# A nanobody against glutamate 5-kinase

Our target was glutamate 5-kinase from a Candidatus Methanofastidiosa archaeon.

Target sequence: MIANSEVEDVILKAVSGEEIGTLFLAERHIQKNRARWIILARASGTVRVDSGAKAAVLGKNSLLPAGIVDVEGSFDRGDVVKLECDGKIFAKGITDYTSEELMKIKGVHTHQIENVLGYSNYNNVIKKENIGILEELN

Starting nanobody, numbered sequentially rather than by an antibody scheme: QVQLQESGGGLVQAGGSLRLSCKASGISVSLLHTTWYRQAPGKERELVALIDRNGNTNTVDSVKGRFTISRDNVQNTVYLEMNNLKPEDTAVYYCNAFYFEEGGDYWGQGTQVTVSS

Computed backbone of the complex, before any changes:
């Protein structure tokens, strides 16, 4: 079996038949599990984002620093945070930056992170595979 | 190489208790987000309880108050304490964990829990 090239490998194998279809379902189940975990996990804080960042996240893109408006709470790399836009929580994700780092780089373009922090470990604040989208309850 | 090994399953009468263990090797459980799942015959695999790398826990409503997830960093093991077991708790229980910087998950082989009337 091919290593962790998730989407492209699954598509190629789905063309091959029923055995590939079974593997395809297993891959989607694994991705669903991480999002489910994130939704159910306790959040350590909240990251408020602009409407453009909300649209990007709902479109299955990673969260970037430029779209961050504010940061609430105290948290470390690998913690779960809520994503809020216009007073409404719409998603949760696992942050690659601490709350202190995010306060420094909020609104900053990705290529400027190193200028602000003195180092640059990641371009994304939250990787797309580490985002769980919440459903509205209304 | 990271591996997860479940143990502690078995046959128990309704109202009884079991403690499941998920021993990790190749990585500290303190770096992992860990989950217990279960799968009953003919059903989809469902999340039962989770513990984040900071030790915060959550448990689904159907087992809340009966199941407790915990972690022992010295033994490098995550536990699922199951009390007041019911026949509907019968399933294969799986340990899952992931490290947030990596794209893949780790899975154990599963341990059977059977609760008789």
């Amino acid at each position: 079996m091919i290593a962790n090239s998730e989407v492209e490998d699954v598509i190629l194998k789905a063309v091959s038949g029923e055995e590939i279809g079974t593997l395809f379902l297993a891959e989607r189940h694994i991705q669903k599990n991480r999002a489910r975990w994130i939704i159910l996990a306790r959040a350590s804080g909240t990251v408020r984002v602009d409407s453009g960042a909300k649209a990007a996240v709902l479109g299955k893109n990673s969260l970037l620093p430029a779209g961050i408006v504010d940061v609430e709470g105290s948290f470390d790399r690998g913690d779960v945070v809520k994503l809020e836009c216009d007073g409404k929580i719409f998603a949760k994700g696992i942050t690659d930056y601490t709350s202190e780092e995010l306060m420094k780089i909020k609104g900053v373009h990705t290529h400027q992170i190193e200028n602000v922090l003195g180092y640059s470990n990641y371009n994304n604040v939250i990787k797309k595979e580490n985002i769980g989208i919440l459903e509205e309850l209304n | 190489q990271v591996q997860l090994q479940e143990s502690g399953g078995g046959l128990v009468q309704a109202g009884g208790s079991l403690r499941l263990s998920c021993k990790a090797s190749g990585i500290s459980v303190s770096l992992l987000h860990t989950t217990w799942y279960r799968q009953a015959p003919g059903k989809e695999r469902e999340l039962v309880a989770l513990i984040d790398r900071n030790g915060n826990t959550n448990t689904v409503d159907s087992v809340k108050g009966r199941f407790t997830i915990s972690r022992d960093n010295v033994q490098n093991t995550v536990y699922l304490e199951m009390n007041n077991l019911k026949p509907e708790d019968t399933a294969v229980y799986y340990c899952n964990a992931f490290y947030f910087e990596e794209g893949g998950d780790y899975w154990g082989q599963g341990t059977q829990v059977t609760v008789s009337s």

Every structure and binding effect I describe was predicted by computation, not measured.

## CDR3 and the surface around target W37

The first mutant was T34I+T35L+F100E. Binder T34 grazed target W37, while T35 lay against that tryptophan and hydrogen-bonded to it. Binder F100 rested on target R77, G78 and I94, its backbone bonded to N130. This variant was predicted to bind far worse than the start, our incumbent. No reliable pose emerged, perhaps because a carboxylate suited the surface at I94 poorly, though any of the mutations could have contributed.

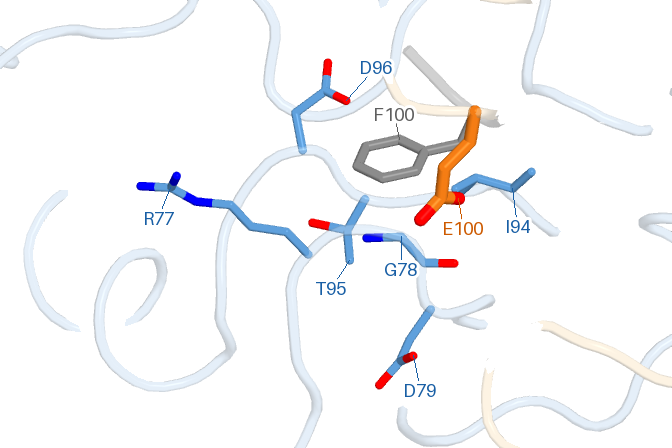
F100E laid onto the earlier pose, with the old side chain gray, the new one orange, and target residues including R77, G78 and I94 blue. These views use one predicted model apiece and draw its polar contacts as dashes; the discussion ignores those that don't recur across predictions.

Next came F98L, replacing a binder ring that lay against target R34, W37 and I94. When F98L went in, predicted affinity fell steeply. The mutant could not be placed with confidence. Leucine is hydrophobic too, so I suspect the broad, flat ring offered something more.

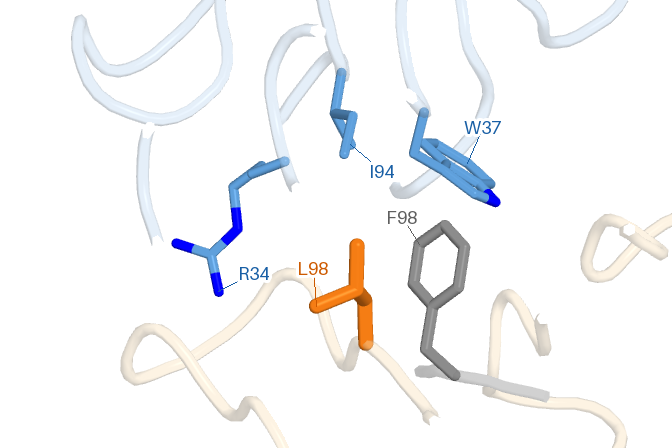
F98L beside target R34, W37 and I94.

T34S+F98L+G103E replaced the same ring, along with binder T34 and G103, which only brushed target W37 and R34, respectively. Under these mutations, computed affinity moved downward. Binder L98 reached target R34 and I94 but missed W37, and E103 sat near the like-charged target E129. Either could have hurt, despite a new salt bridge from binder R53 to target D79. Why the loss was milder than with F98L alone was unclear.

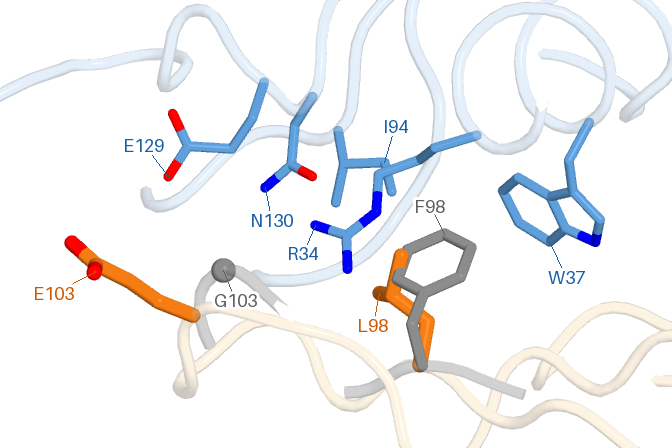
F98L and G103E with target R34, W37, I94 and E129.

In N58I+F98Q+G103Y, the ring at 98 and the glycine near target R34 changed together with binder N58, which had hydrogen-bonded to the backbone of target L40. This variant was modelled as a far weaker binder than the incumbent. Without a trustworthy pose, I can only suggest that losing both a ring and a polar amide was costly.

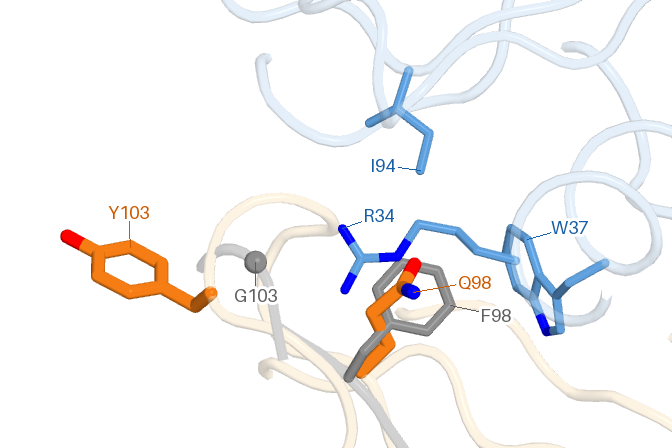
G103Y and F98Q laid onto the earlier pose, near target R34, W37 and I94.

Then came R53L+F100D+D105H. Binder R53 had touched target G78 and bonded to the backbone of R77, F100 had covered the patch at target I94, and D105 had formed a salt bridge with target R34. The variant was expected to bind much worse. It found no dependable pose, plausibly because it removed a charge pair and put an acid where a ring had fitted.

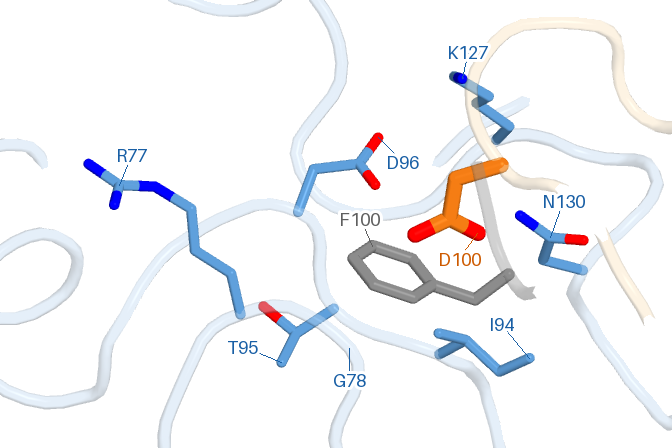
F100D among target R77, G78, I94 and D96.

F98G removed the side chain that met target R34, W37 and I94. With glycine there, predicted affinity fell. G98 made no lasting contact, and binder T35 and D52 let go of target W37, although binder R53 paired with target D79. The ring may have helped organize its neighbours around the tryptophan. The contacts did not explain why glycine cost less than leucine alone.

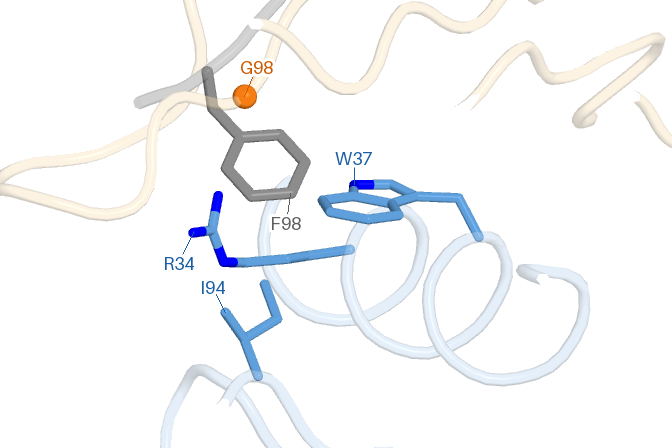
F98G with target R34, W37 and I94.

## CDR2 and its neighbouring loops

I51F changed a binder residue that scarcely reached target W37. Under I51F, computed affinity moved upward, and this mutant became the incumbent. F51 itself had no steady contact with the target. Elsewhere, binder R53 bridged to target D79 and N58 settled against target L40, while the T35 hydrogen bond and D52 contact with target W37 disappeared. The benefit was presumably indirect, perhaps through the seating of CDR2. That salt bridge had also appeared in losing mutants, so it was no guarantee.

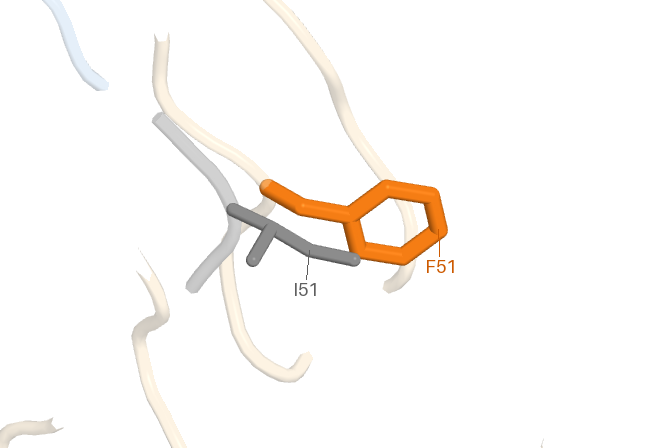
I51F, with no target residue close enough to be drawn.

With F51 carried forward, the next mutant was H33Y+N58D+F100P. Binder H33 had touched target W37 and bonded to the backbone of G78, N58 had held target L40, and F100 had covered target R77, G78, I94 and D96. The variant was a far weaker predicted binder than the incumbent. In a shifted pose, Y33 kept the histidine's contacts and added target I94, D58 paired with target R42, and P100 touched I94 with a backbone bond to target N130. Binder R53 lost its contacts. The new salt bridge apparently could not make up for the rearrangement.

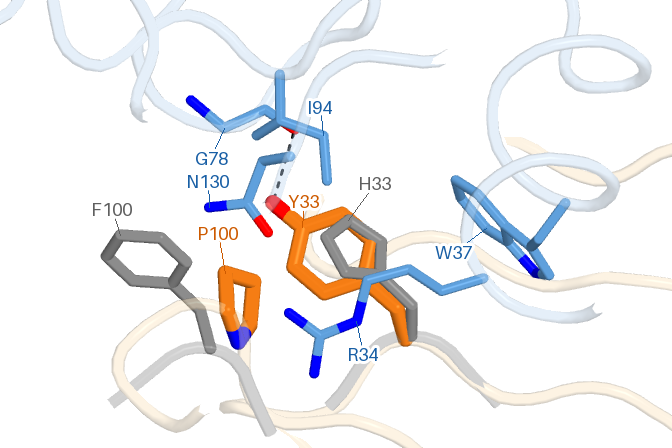
F100P and H33Y near target W37, G78 and I94, with the old binder laid onto the new pose.

R53L+F98M+E101S replaced the arginine engaging target R77, G78 and D79, the ring on target R34, W37 and I94, and a glutamate then paired with target R77. This variant bound far worse, by prediction. The pose moved, with L53 retaining only target G78, M98 missing I94, and S101 skimming target K127. Binder T35 and D52 regained their lost interactions with target W37, but the missing ring and salt bridges probably mattered more.

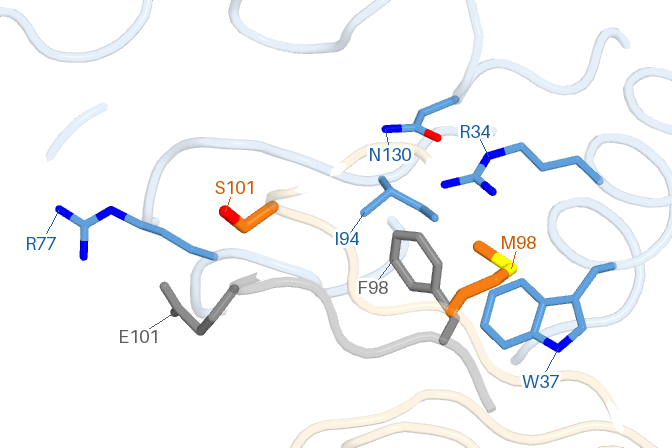
F98M and E101S with target R34, W37, R77 and I94.

## Target R34 and the binder's loops

D105E lengthened the binder acid that paired with target R34. When this extra methylene went in, modelled affinity fell. E105 still made the salt bridge, so the contacts gave no explanation. Possibly the longer, more flexible side chain cost more to hold in place.

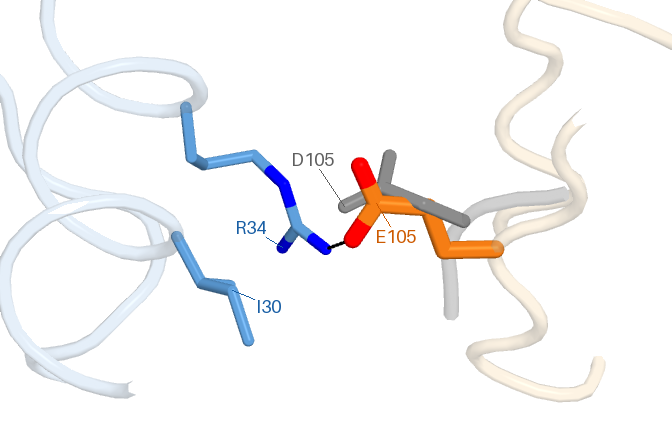
D105E beside target I30 and R34.

H33Y+F100P+G103D revisited the histidine at target W37 and G78 and the ring over target R77, G78, I94 and D96. Binder G103 had no steady partner. Under these mutations, predicted affinity moved upward, and all three joined F51 in a new incumbent.

Y33 kept the histidine's contacts and added target V80, P100 rested on target G78 and I94, and D103 formed a salt bridge with target R34. Binder F98 also reached target N130, while R53 disengaged. An arginine can share its charge with several acids, which may have helped. Since H33Y+F100P had fared badly alongside N58D, the difference lay in adding D103, keeping N58, or both.

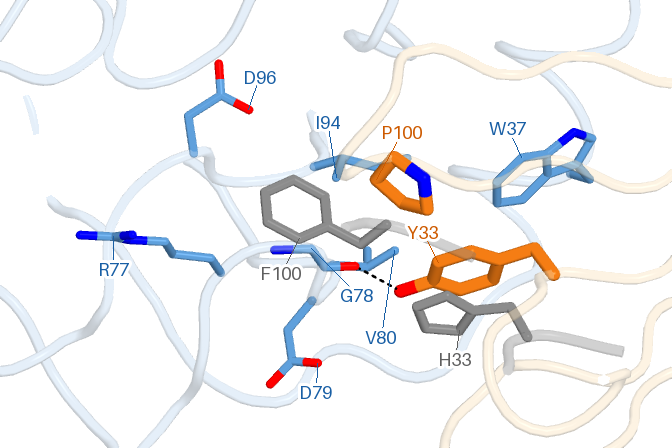
F100P and H33Y with target W37, G78, V80 and I94.

F51I then restored the original residue at a binder position with no lasting target contact. This variant was essentially no different from the incumbent in computed binding, so F51 stayed. I51 also lacked a steady partner. Binder R53 returned to target R77 and G78, while N54 lost its bond to target D79. The earlier advantage of phenylalanine apparently depended on the surrounding sequence.

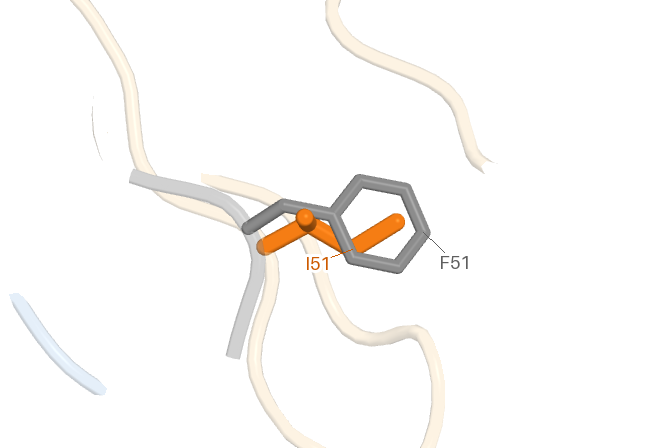
F51I, with no target residue within drawing range.

## The face spanning target W37 and I94

In T59V+N96F+F98N, binder T59 and N96 had only brushed target L40 and W37, respectively, whereas F98 had met target R34, W37, I94 and N130. The variant was predicted to bind far worse. V59 still grazed L40, and F96 and N98 both lay against W37, but the pose shifted and binder D103 lost target R34. A ring at 96 seemingly could not stand in for the one at 98.

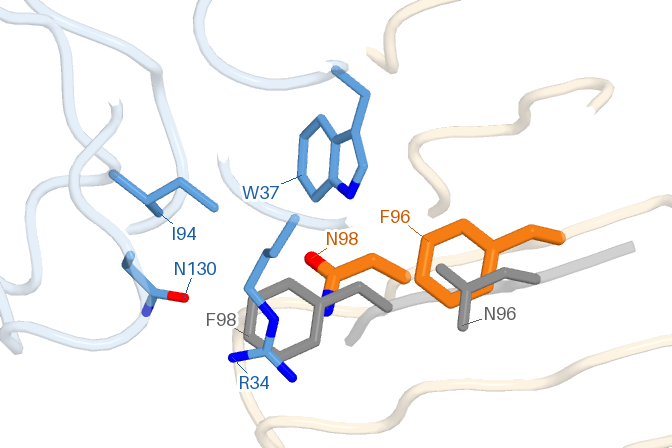
F98N and N96F with target R34, W37, I94 and N130.

Y33H+F98Y+P100F added a hydroxyl to the ring at 98. It also reverted binder Y33, which had contacted target W37, G78 and V80, and P100, which had sat on target G78 and I94. With these mutations in, predicted affinity roughly held, and the incumbent remained. Y98 kept target R34, W37 and I94, H33 gave up V80, and F100 and R53 recovered their earlier contacts. Tyrosine thus looked acceptable at 98 in this setting, probably because it preserved the ring. Binder D103 was still present, which fitted a useful role for it without proving one.

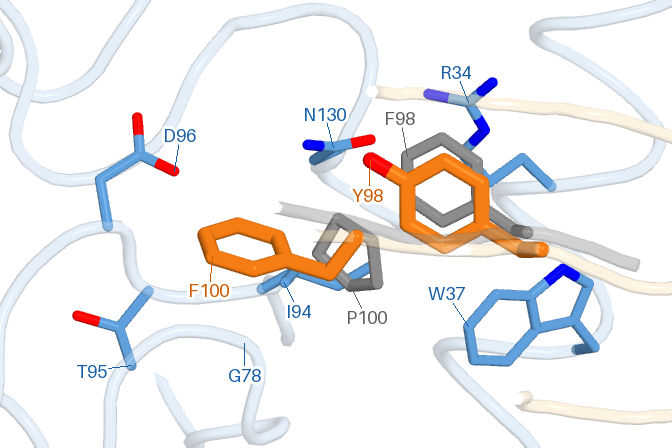
F98Y and P100F with target R34, W37, G78, I94 and D96.

N96Y+D103E+D105M altered a binder asparagine at the fringe of target W37 and the aspartates paired with target R34. Under this combination, computed affinity moved sharply downward. There was no credible pose to inspect. Disturbing the acids around R34 was a plausible cause, but so was crowding from the tyrosine.

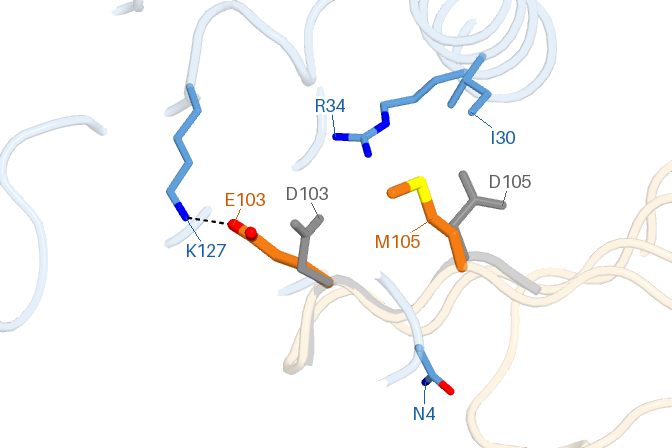
D103E and D105M near target I30, R34 and K127.

Y33G+L50I+E101A changed the tyrosine on target W37, G78 and V80, a leucine against target W37, L40 and A41, and a glutamate that now only skimmed target R77 and Y122. The variant was modelled as a much weaker binder than the incumbent. Its placement was uncertain. Removing a ring and moving a side-chain branch may have spoiled the fit around W37.

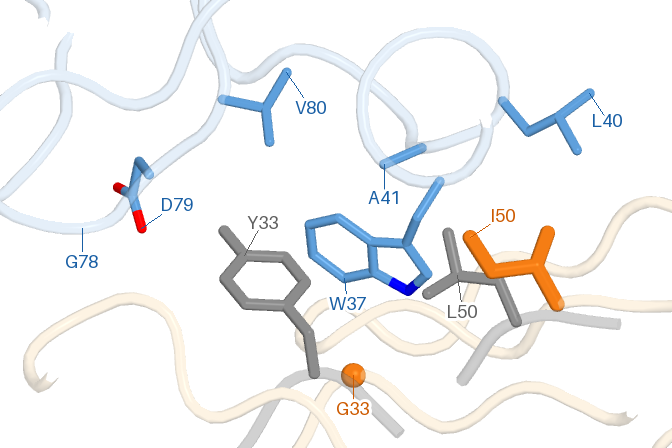
L50I and Y33G with target W37, L40, A41 and V80.

P100N replaced the binder proline resting on target G78 and I94. When asparagine went in, predicted affinity fell a long way. N100 hydrogen-bonded to target D96 and N130, and binder T34 and T35 gained bonds to target W37. But the pose shifted: Y33 traded target V80 for I94, N58 no longer nestled against target L40, and binder E44 lost its salt bridge to target K32. The added hydrogen bonds, which must compete with water, apparently did not repay the lost fit.

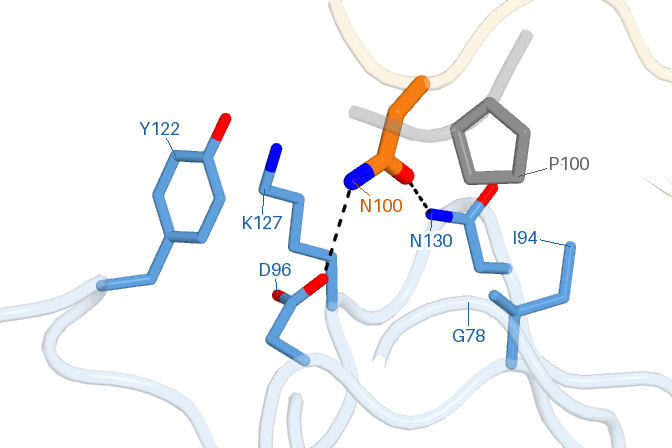
P100N among target G78, I94, D96 and N130.

## The whole interface

The best design was H33Y+I51F+F100P+G103D. It had a confidently modelled interface and was predicted to bind far better than the start.

Final sequence: QVQLQESGGGLVQAGGSLRLSCKASGISVSLLYTTWYRQAPGKERELVALFDRNGNTNTVDSVKGRFTISRDNVQNTVYLEMNNLKPEDTAVYYCNAFYPEEDGDYWGQGTQVTVSS

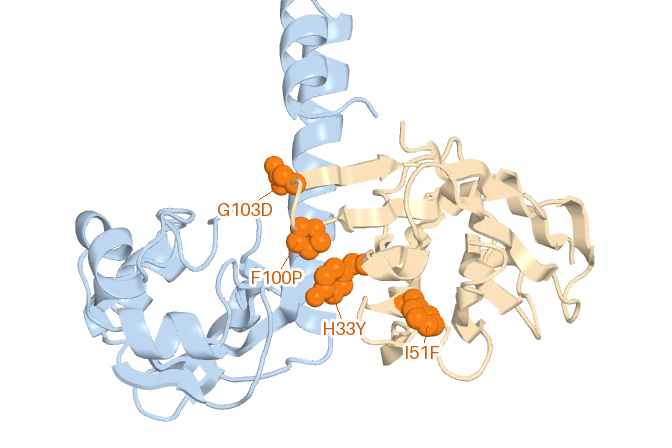
The final complex, with the target pale blue, the binder pale orange and the side chains that differ from the start as orange spheres.

So what did this target want? The predictions favored a close fit around its W37, supplied by binder Y33, T35, L47, L50 and F98. Position 98 gave the clearest lesson: it preferred an aromatic ring spanning target R34, W37 and I94, and every mutant without one lost ground. They also favored a nonpolar side chain at binder 100 over target G78 and I94, either proline alongside Y33 or phenylalanine alongside H33.

Around that core, the favored design offered aspartates at 103 and 105 to target R34, and even glutamate was a poorer choice at 105. It kept binder N58 bonded to the backbone of target L40, although that position was never changed alone. Binder F51 helped in one background and was dispensable in another.

The predictions argued against losing the ring at 98, against asparagine at 100, and, less directly, against acids there. They favored preserving the nonpolar fit over gaining polar contacts at the price of a shifted pose.